Mutating an antibody Fv against a DUF3126 family protein

The target is a DUF3126 family protein from Brevundimonas: MRGASFPEPPMSLGSAANVQTMRPPVKDTDLKRIEAHLKRTFNTGGIIVKARPKQNDSAEVYVGDEFIGIVFEDEDEEGSFMFEMAILAEDLPA

The starting Fv, with heavy (HC) and light (LC) chains each numbered sequentially: VH: QVQLVQSGAEVKKPGSSVKVSCKASGYAFKFHLMEWVRQAPGQGLEWMGIINPFFGGTDYNQRFKGRVTITADESTSTAYMELSSLRSEDTAVYYCARYATGLNTITYLWGQGTLVTVSS VL: DIVMTQTPLSLSVTPGQPASISCRSSQSLLNDKGKNLLHWYLQKPGQSPQLLIYEASNRASGVPDRFSGSGSGTDFTLKISRVEAEDVGVYYCMQNLQFPETFGQGTKLEIK

Here is the predicted structure of the unmutated complex.
Amino acid sequence: MRGASFPEPPMSLGSAANVQTMRPPVKDTDLKRIEAHLKRTFNTGGIIVKARPKQNDSAEVYVGDEFIGIVFEDEDEEGSFMFEMAILAEDLPA
Amino acid sequence: QVQLVQSGAEVKKPGSSVKVSCKASGYAFKFHLMEWVRQAPGQGLEWMGIINPFFGGTDYNQRFKGRVTITADESTSTAYMELSSLRSEDTAVYYCARYATGLNTITYLWGQGTLVTVSS
Amino acid sequence: DIVMTQTPLSLSVTPGQPASISCRSSQSLLNDKGKNLLHWYLQKPGQSPQLLIYEASNRASGVPDRFSGSGSGTDFTLKISRVEAEDVGVYYCMQNLQFPETFGQGTKLEIK
């Protein structure tokens, strides 16, 4: 029987350069669930939650193309998440 | 406007320490990684380390053998790099750089650089 | 550490002519999401470095389309289709697949 022999992938491919913290990672399986919740909560389909390069302890939140903040696991309640958004003074209306 | 402004040039003696500051403005400081890179005169770029200002995590180039310490002060939106046990080989321009992502892009914003001269 | 090797280290180009710079890494830069974590910077004389190309082939905002990047795994190329006087400087490749982040030695581009 003909078997194809494929080279193994490079062993370093799964090693992400993530800054070391004491925080649990935000799992890829959680990203879609968090995104669905935020879309419902804010009544908009324009919200995207995506993984961060170099920072697996949080995920990025976008409205359209605009980065608005991060989500990360609540350190006091396992499996719950906090969403933090910065509102800069220069962005406030007159 | 988004900018990084570094502290001024320094002249140091061998064996001493230097602490370079990098003040950020125009963006939410704590959400973005800050990196430090140096360049000796006429030489290439050398990565020194990185900090997560929100959670405080750091990673360093082990070539420096623990001589480098990177910190961040959210209250002043300022990152710091301290290099100890200075040698003449540490004479370089030191840069801070903010790593940030957009939905479909990556950006780096660089400070203007800080010349540190180590001489007797 | 991942070693990054650039060739050539110096390049002299007549204005309007193409230029090509090679970068080779000591191991694959492909991550588990299928992205090549290889980036190109230009440092113009007297300036801080600026990002030109990220993830091997994507132009950073404001970078002219005469700059293009290609390659995968361990072999990468930066091309300038028509060199202009403002392109003078030192070009660096850099990887951020793993810490420490590492740079190539640089390629100095001059106008002849």

Every structure and binding outcome here is a computed prediction, not a measurement.

Q: Round 1 combines HC A28M, F31N and Y108L. HC Ala28 grazes target Ala86 and Leu88, HC Phe31 lies against target Phe67, Gly69, Ile70, Glu84, Met85 and Ala86, and HC Tyr108 hydrogen-bonds to target Lys54. Is the variant a worse binder than the starting design?

A: Yes, it is predicted to bind worse. HC Met28 rests on target Ala86, but HC Asn31 keeps only the contact with target Ile70 and a backbone hydrogen bond to target Arg52. Target Lys54 loses its bonds to HC positions 108 and 35. Either region's losses could be responsible.

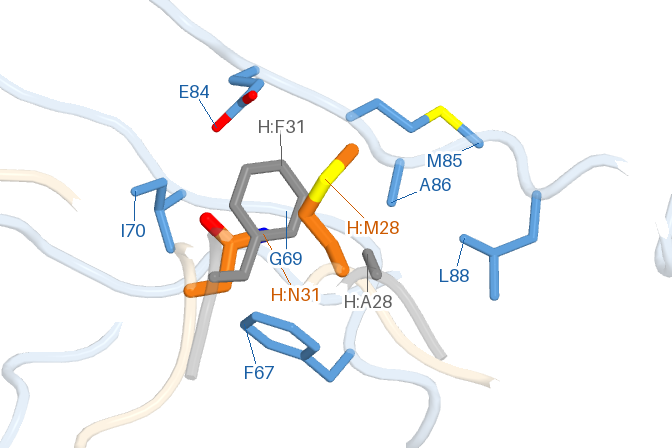
HC F31N and A28M near target Phe67, Ile70 and Ala86, with old side chains gray, new ones orange and target residues blue. Throughout, dashed lines are the polar contacts of just the one model drawn; the text follows the consensus of the predictions, so the two can differ.

Q: The starting design remains the current lead. Round 2 tries HC N52Q, HC Y99F and LC S28V. HC Asn52 hydrogen-bonds to target Asp57, HC Tyr99 leans on target Pro53 and Lys54, and LC Ser28 skims target Ser12. Would these mutations hurt binding?

A: Yes, they are predicted to hurt badly. The variant cannot be placed reliably on the target, so no contact or single mutation can be blamed.

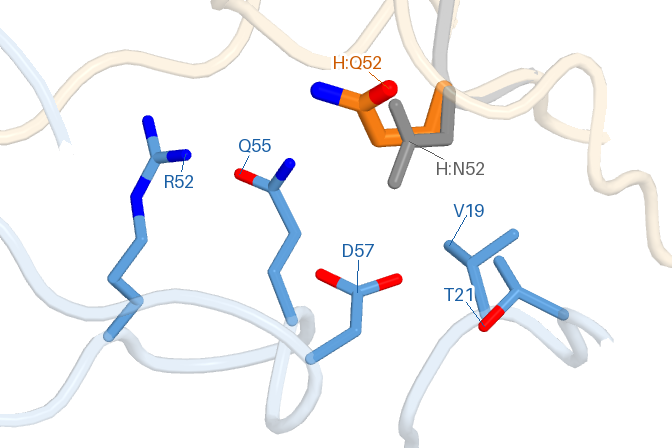
HC N52Q overlaid on the earlier pose, near target Gln55 and Asp57.

Q: Round 3 changes HC Gly57, which lightly brushes target Val19, Gln20 and Thr21. What is the verdict on HC G57Y?

A: Strongly detrimental, by prediction. No dependable complex emerges, but a plausible inference is that this spot has no room for a ring.

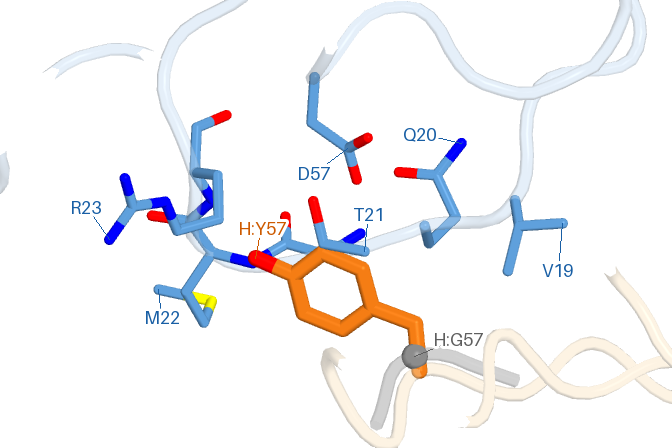
HC G57Y overlaid on the earlier pose, near target Val19, Gln20 and Thr21.

Q: Round 4 joins HC F31N, HC F54L and LC D32N. HC Phe31 covers the patch around target Ile70, HC Phe54 meets target Ile70, Phe72 and Glu84, and LC Asp32 touches target Gly14 and pairs backbones with target Leu13. Does this variant hold on more tightly?

A: Seemingly not; its predicted grip loosens greatly. Its placement is uncertain. Removing neighboring aromatic rings from a largely nonpolar surface may be costly, though the mutations' effects cannot be separated.

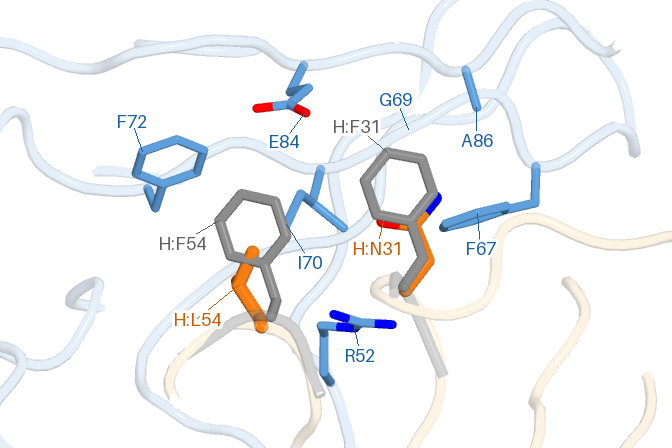
HC F31N and F54L overlaid on the earlier pose, near target Phe67, Ile70 and Phe72.

Q: Round 5 makes HC Y108W, replacing the tyrosine that hydrogen-bonds to target Lys54. Is this a worse binder than the current lead?

A: Yes, it is predicted to bind far worse, with no trustworthy pose. Tryptophan is larger and lacks the hydroxyl, so it probably loses the bond and crowds the site.

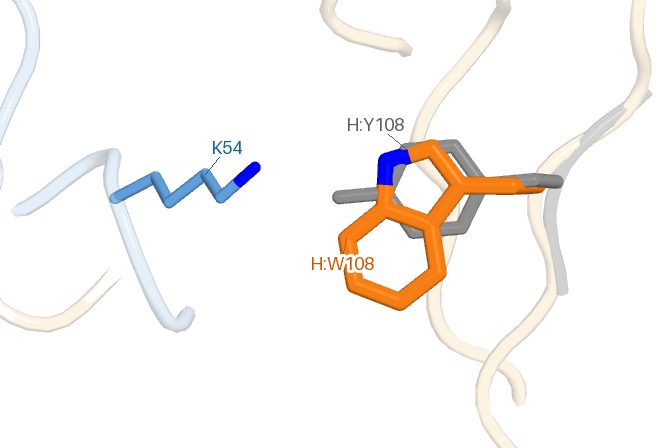
HC Y108W overlaid on the earlier pose, beside target Lys54.

Q: Round 6 combines HC G26H, F55I and L103V. HC Gly26 grazes target Leu88 and Glu90, and HC Phe55 contacts target Thr21, Arg23, Asp57 and Phe72. HC Leu103 sits against target Ile48, Tyr62 and Asp65, with a backbone hydrogen bond to target Lys50. Would this set hurt how the binder sticks?

A: Yes, it is predicted to hurt. HC His26 hydrogen-bonds to target Glu90, but the binder shifts. HC Ile55 meets only target Val19 and Thr21, HC Val103 keeps target Ile48 and Tyr62, and HC Phe54 leaves target Ile70 and Phe72. Lost aromatic packing may outweigh the new bonds.

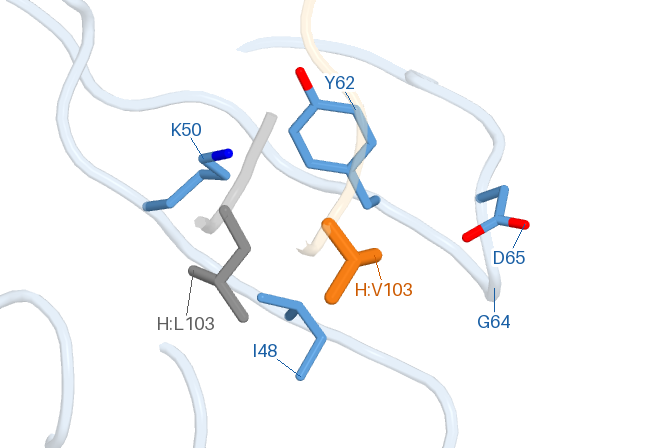
HC L103V near target Ile48, Lys50 and Tyr62, with the old binder overlaid on the new pose.

Q: Round 7 changes LC Glu101, which forms a salt bridge with target Lys54. What is the verdict on LC E101W?

A: Highly detrimental to predicted binding, and the pose is unresolved. A bulky neutral ring presumably leaves the lysine's charge less well balanced and may not fit.

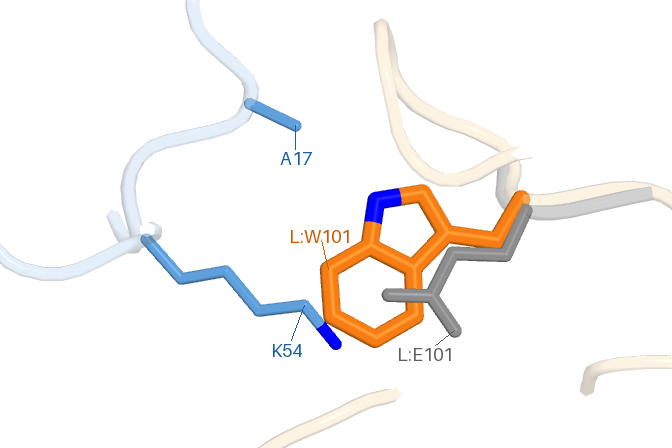
LC E101W overlaid on the earlier pose, near target Ala17 and Lys54.

Q: Round 8 makes HC F55M, replacing the ring that touches target Thr21, Arg23, Asp57 and Phe72. Does this variant hold on more tightly?

A: Seemingly not; its computed grip is far looser. The new contacts are uncertain, but this result and the isoleucine in round 6 suggest that the site needs a flat aromatic face, beyond mere hydrophobicity.

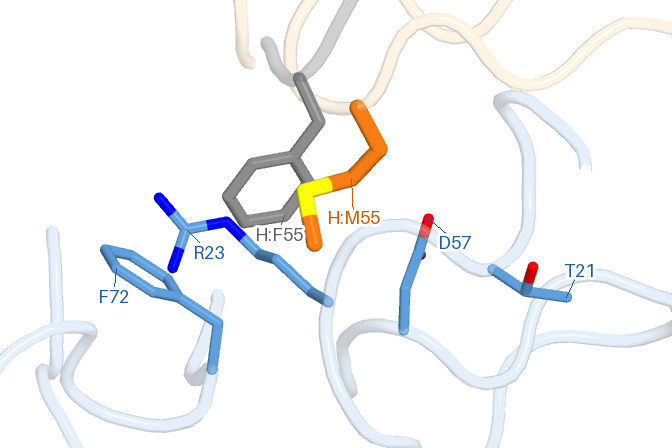
HC F55M among target Thr21, Arg23, Asp57 and Phe72.

Q: Round 9 changes HC Ile50, which rests on target Val19. Is the binder worse than the current lead after HC I50W?

A: Yes, it is expected to bind worse. The pose moves, leaving HC Trp50 just brushing target Ser5. HC Leu33 loses target Val19 and Lys54, and HC Asp59 loses its hydrogen bond to the backbone of target Gln20. The added bulk probably displaces this target segment.

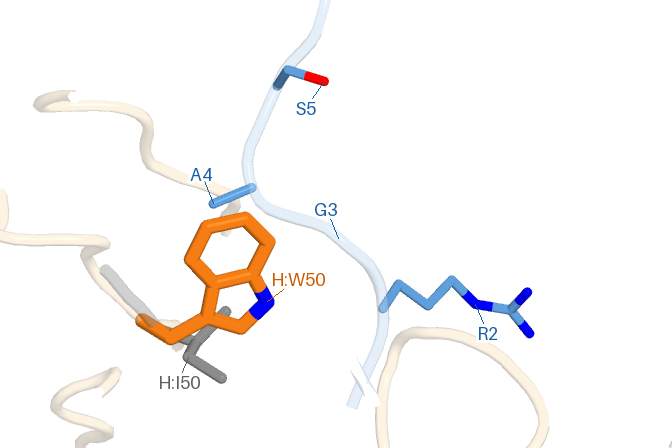
HC I50W near target Arg2 through Ser5, with the old binder overlaid on the new pose.

Q: Round 10 makes HC L103V alone, shortening the leucine that contacts target Ile48, Lys50, Tyr62 and Asp65. Would it hurt binding?

A: No, the prediction is for no real effect, and the current lead stays. HC Val103 only skims target Lys50, so the contacts do not explain the tolerance. The result hints that round 6 suffers from its other mutations.

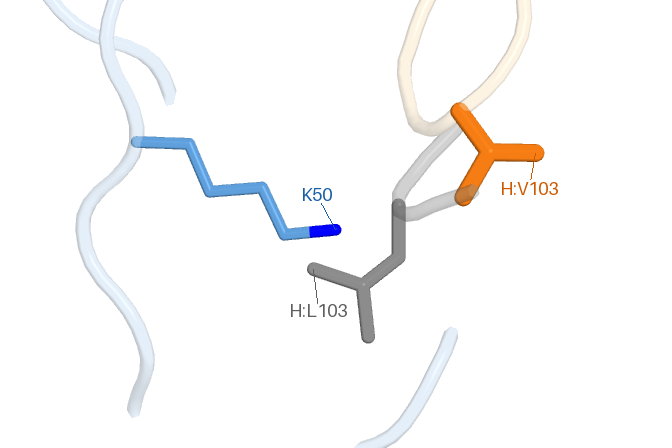
HC L103V beside target Lys50, with the old binder overlaid on the new pose.

Q: Round 11 changes HC Asn52, the hydrogen-bond partner of target Asp57. What is the verdict on HC N52D?

A: Beneficial, by prediction, and the variant becomes the current lead. HC Asp52 hydrogen-bonds to target Gln55, and HC Thr101 gains a backbone hydrogen bond to target Tyr62. These gains may offset placing a negative charge near target Asp57. Unlike the glutamine of round 2, aspartate also preserves the side chain's length.

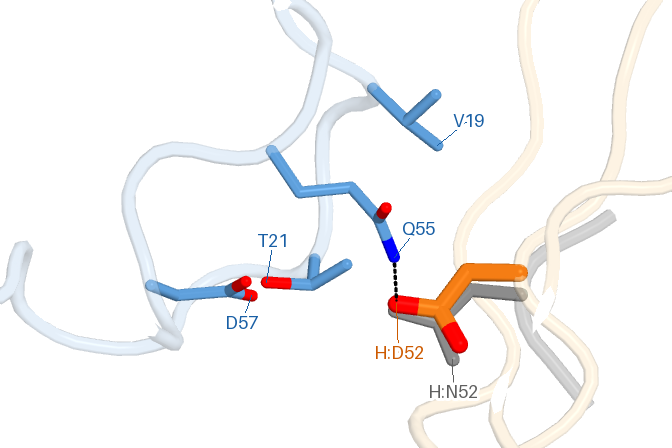
HC N52D near target Val19, Thr21, Gln55 and Asp57.

Q: Round 12 adds HC M34I, HC L103I and LC N31D. HC Met34 has no lasting target contact, HC Leu103 lies against target Ile48, Tyr62 and Asp65, and LC Asn31 touches target Gly14. Does this variant hold on more tightly?

A: Seemingly yes; predicted binding improves, and all three mutations carry forward. HC Ile34 stays off the target, HC Ile103 keeps leucine's contacts, and LC Asp31 only grazes target Gly14 and Ala16. LC Leu97 gains packing against target Ala16. A subtly better fit is possible, but no single mutation can be credited.

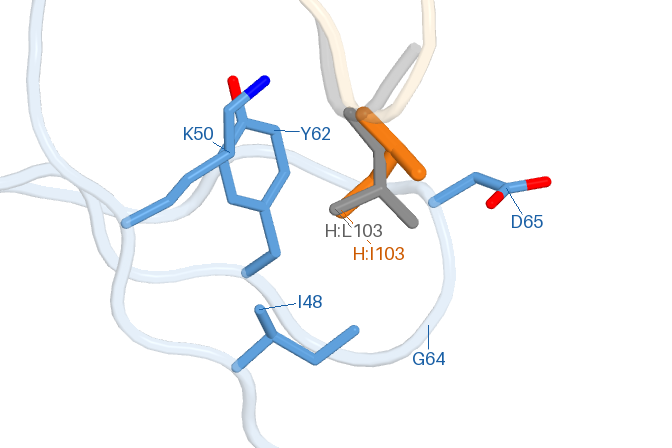
HC L103I near target Ile48, Lys50, Tyr62 and Asp65.

Q: Round 13 adds HC Y27A, E35H and Y108Q. HC Tyr27 brushes target Leu88, while HC Glu35 and HC Tyr108 hold target Lys54 by salt bridge and hydrogen bond. Is this a worse binder than the current lead?

A: Yes, it is predicted to bind far worse. HC Ala27 still brushes target Leu88, but neither HC His35 nor HC Gln108 steadily engages the target. New contacts from LC Asn96 and LC Phe99 to target Lys54 apparently cannot replace the lost polar partners.

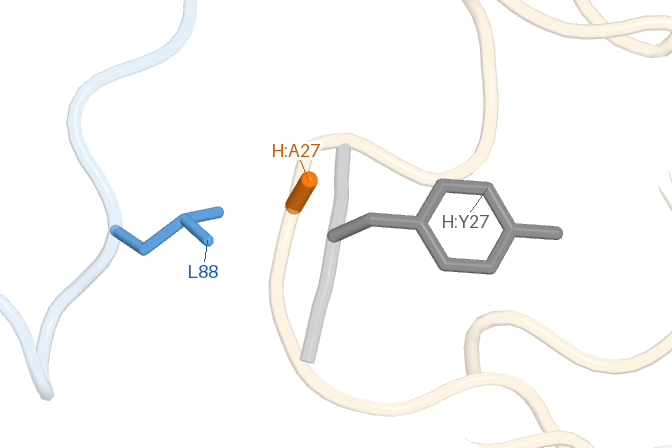
HC Y27A beside target Leu88.

Q: Round 14 changes HC Leu33, which nestles against target Val19, Lys54 and Gln55. Would HC L33P hurt how the binder sticks?

A: Yes, it is predicted to hurt. HC Pro33 reaches only target Gln55, and LC Leu97 loses target Ala16. Proline probably lacks the reach to span this site and may also constrain the loop.

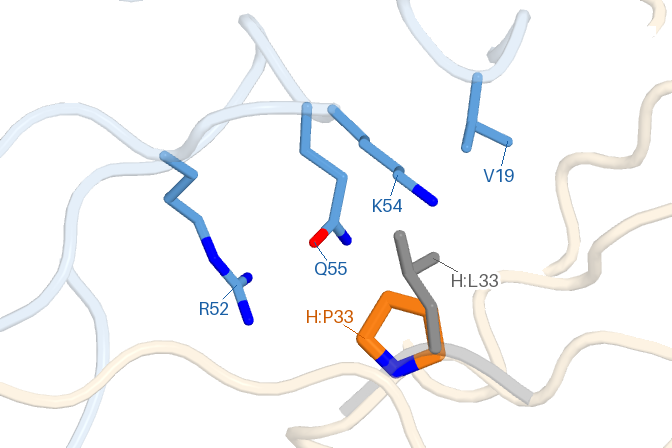
HC L33P near target Val19, Lys54 and Gln55.

Q: Round 15 changes LC Asn96, which lies against target Lys54. What is the verdict on LC N96D?

A: Beneficial to predicted binding, and the mutation is kept. LC Asp96 retains the packing and adds a salt bridge to target Lys54, although LC Leu37 loses target Ala16. The gain likely comes from adding a complementary charge without adding bulk.

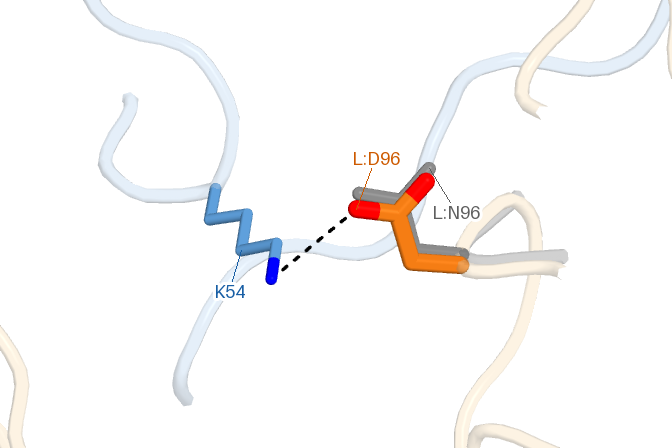
LC N96D beside target Lys54.

The best design carries HC M34I, N52D and L103I with LC N31D and N96D. Its interface is modelled with confidence, and it is predicted to bind far better than the start: VH: QVQLVQSGAEVKKPGSSVKVSCKASGYAFKFHLIEWVRQAPGQGLEWMGIIDPFFGGTDYNQRFKGRVTITADESTSTAYMELSSLRSEDTAVYYCARYATGINTITYLWGQGTLVTVSS VL: DIVMTQTPLSLSVTPGQPASISCRSSQSLLDDKGKNLLHWYLQKPGQSPQLLIYEASNRASGVPDRFSGSGSGTDFTLKISRVEAEDVGVYYCMQDLQFPETFGQGTKLEIK

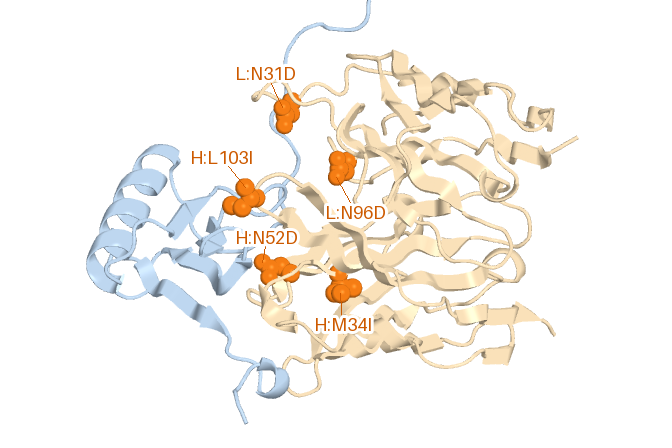
The final complex, with the target pale blue, the binder pale orange and side chains that differ from the start as orange spheres.

The predictions favor a binder that surrounds target Lys54 with acids at HC 35, LC 96 and LC 101, plus tyrosine at HC 108. They favor phenylalanines at HC 31, 54 and 55 across the surface around target Phe67, Ile70 and Phe72, and medium-sized aliphatic residues at HC 33 and 50 against target Val19. Aspartate suits HC 52, while HC 103 accepts leucine, isoleucine or valine. They disfavor large rings at HC 50, HC 57 and LC 101, tryptophan at HC 108, proline at HC 33, and removing those phenylalanines or the lysine's polar partners. Here, the predicted gains come from mutations that adjust charge or shape while keeping nearly the same size.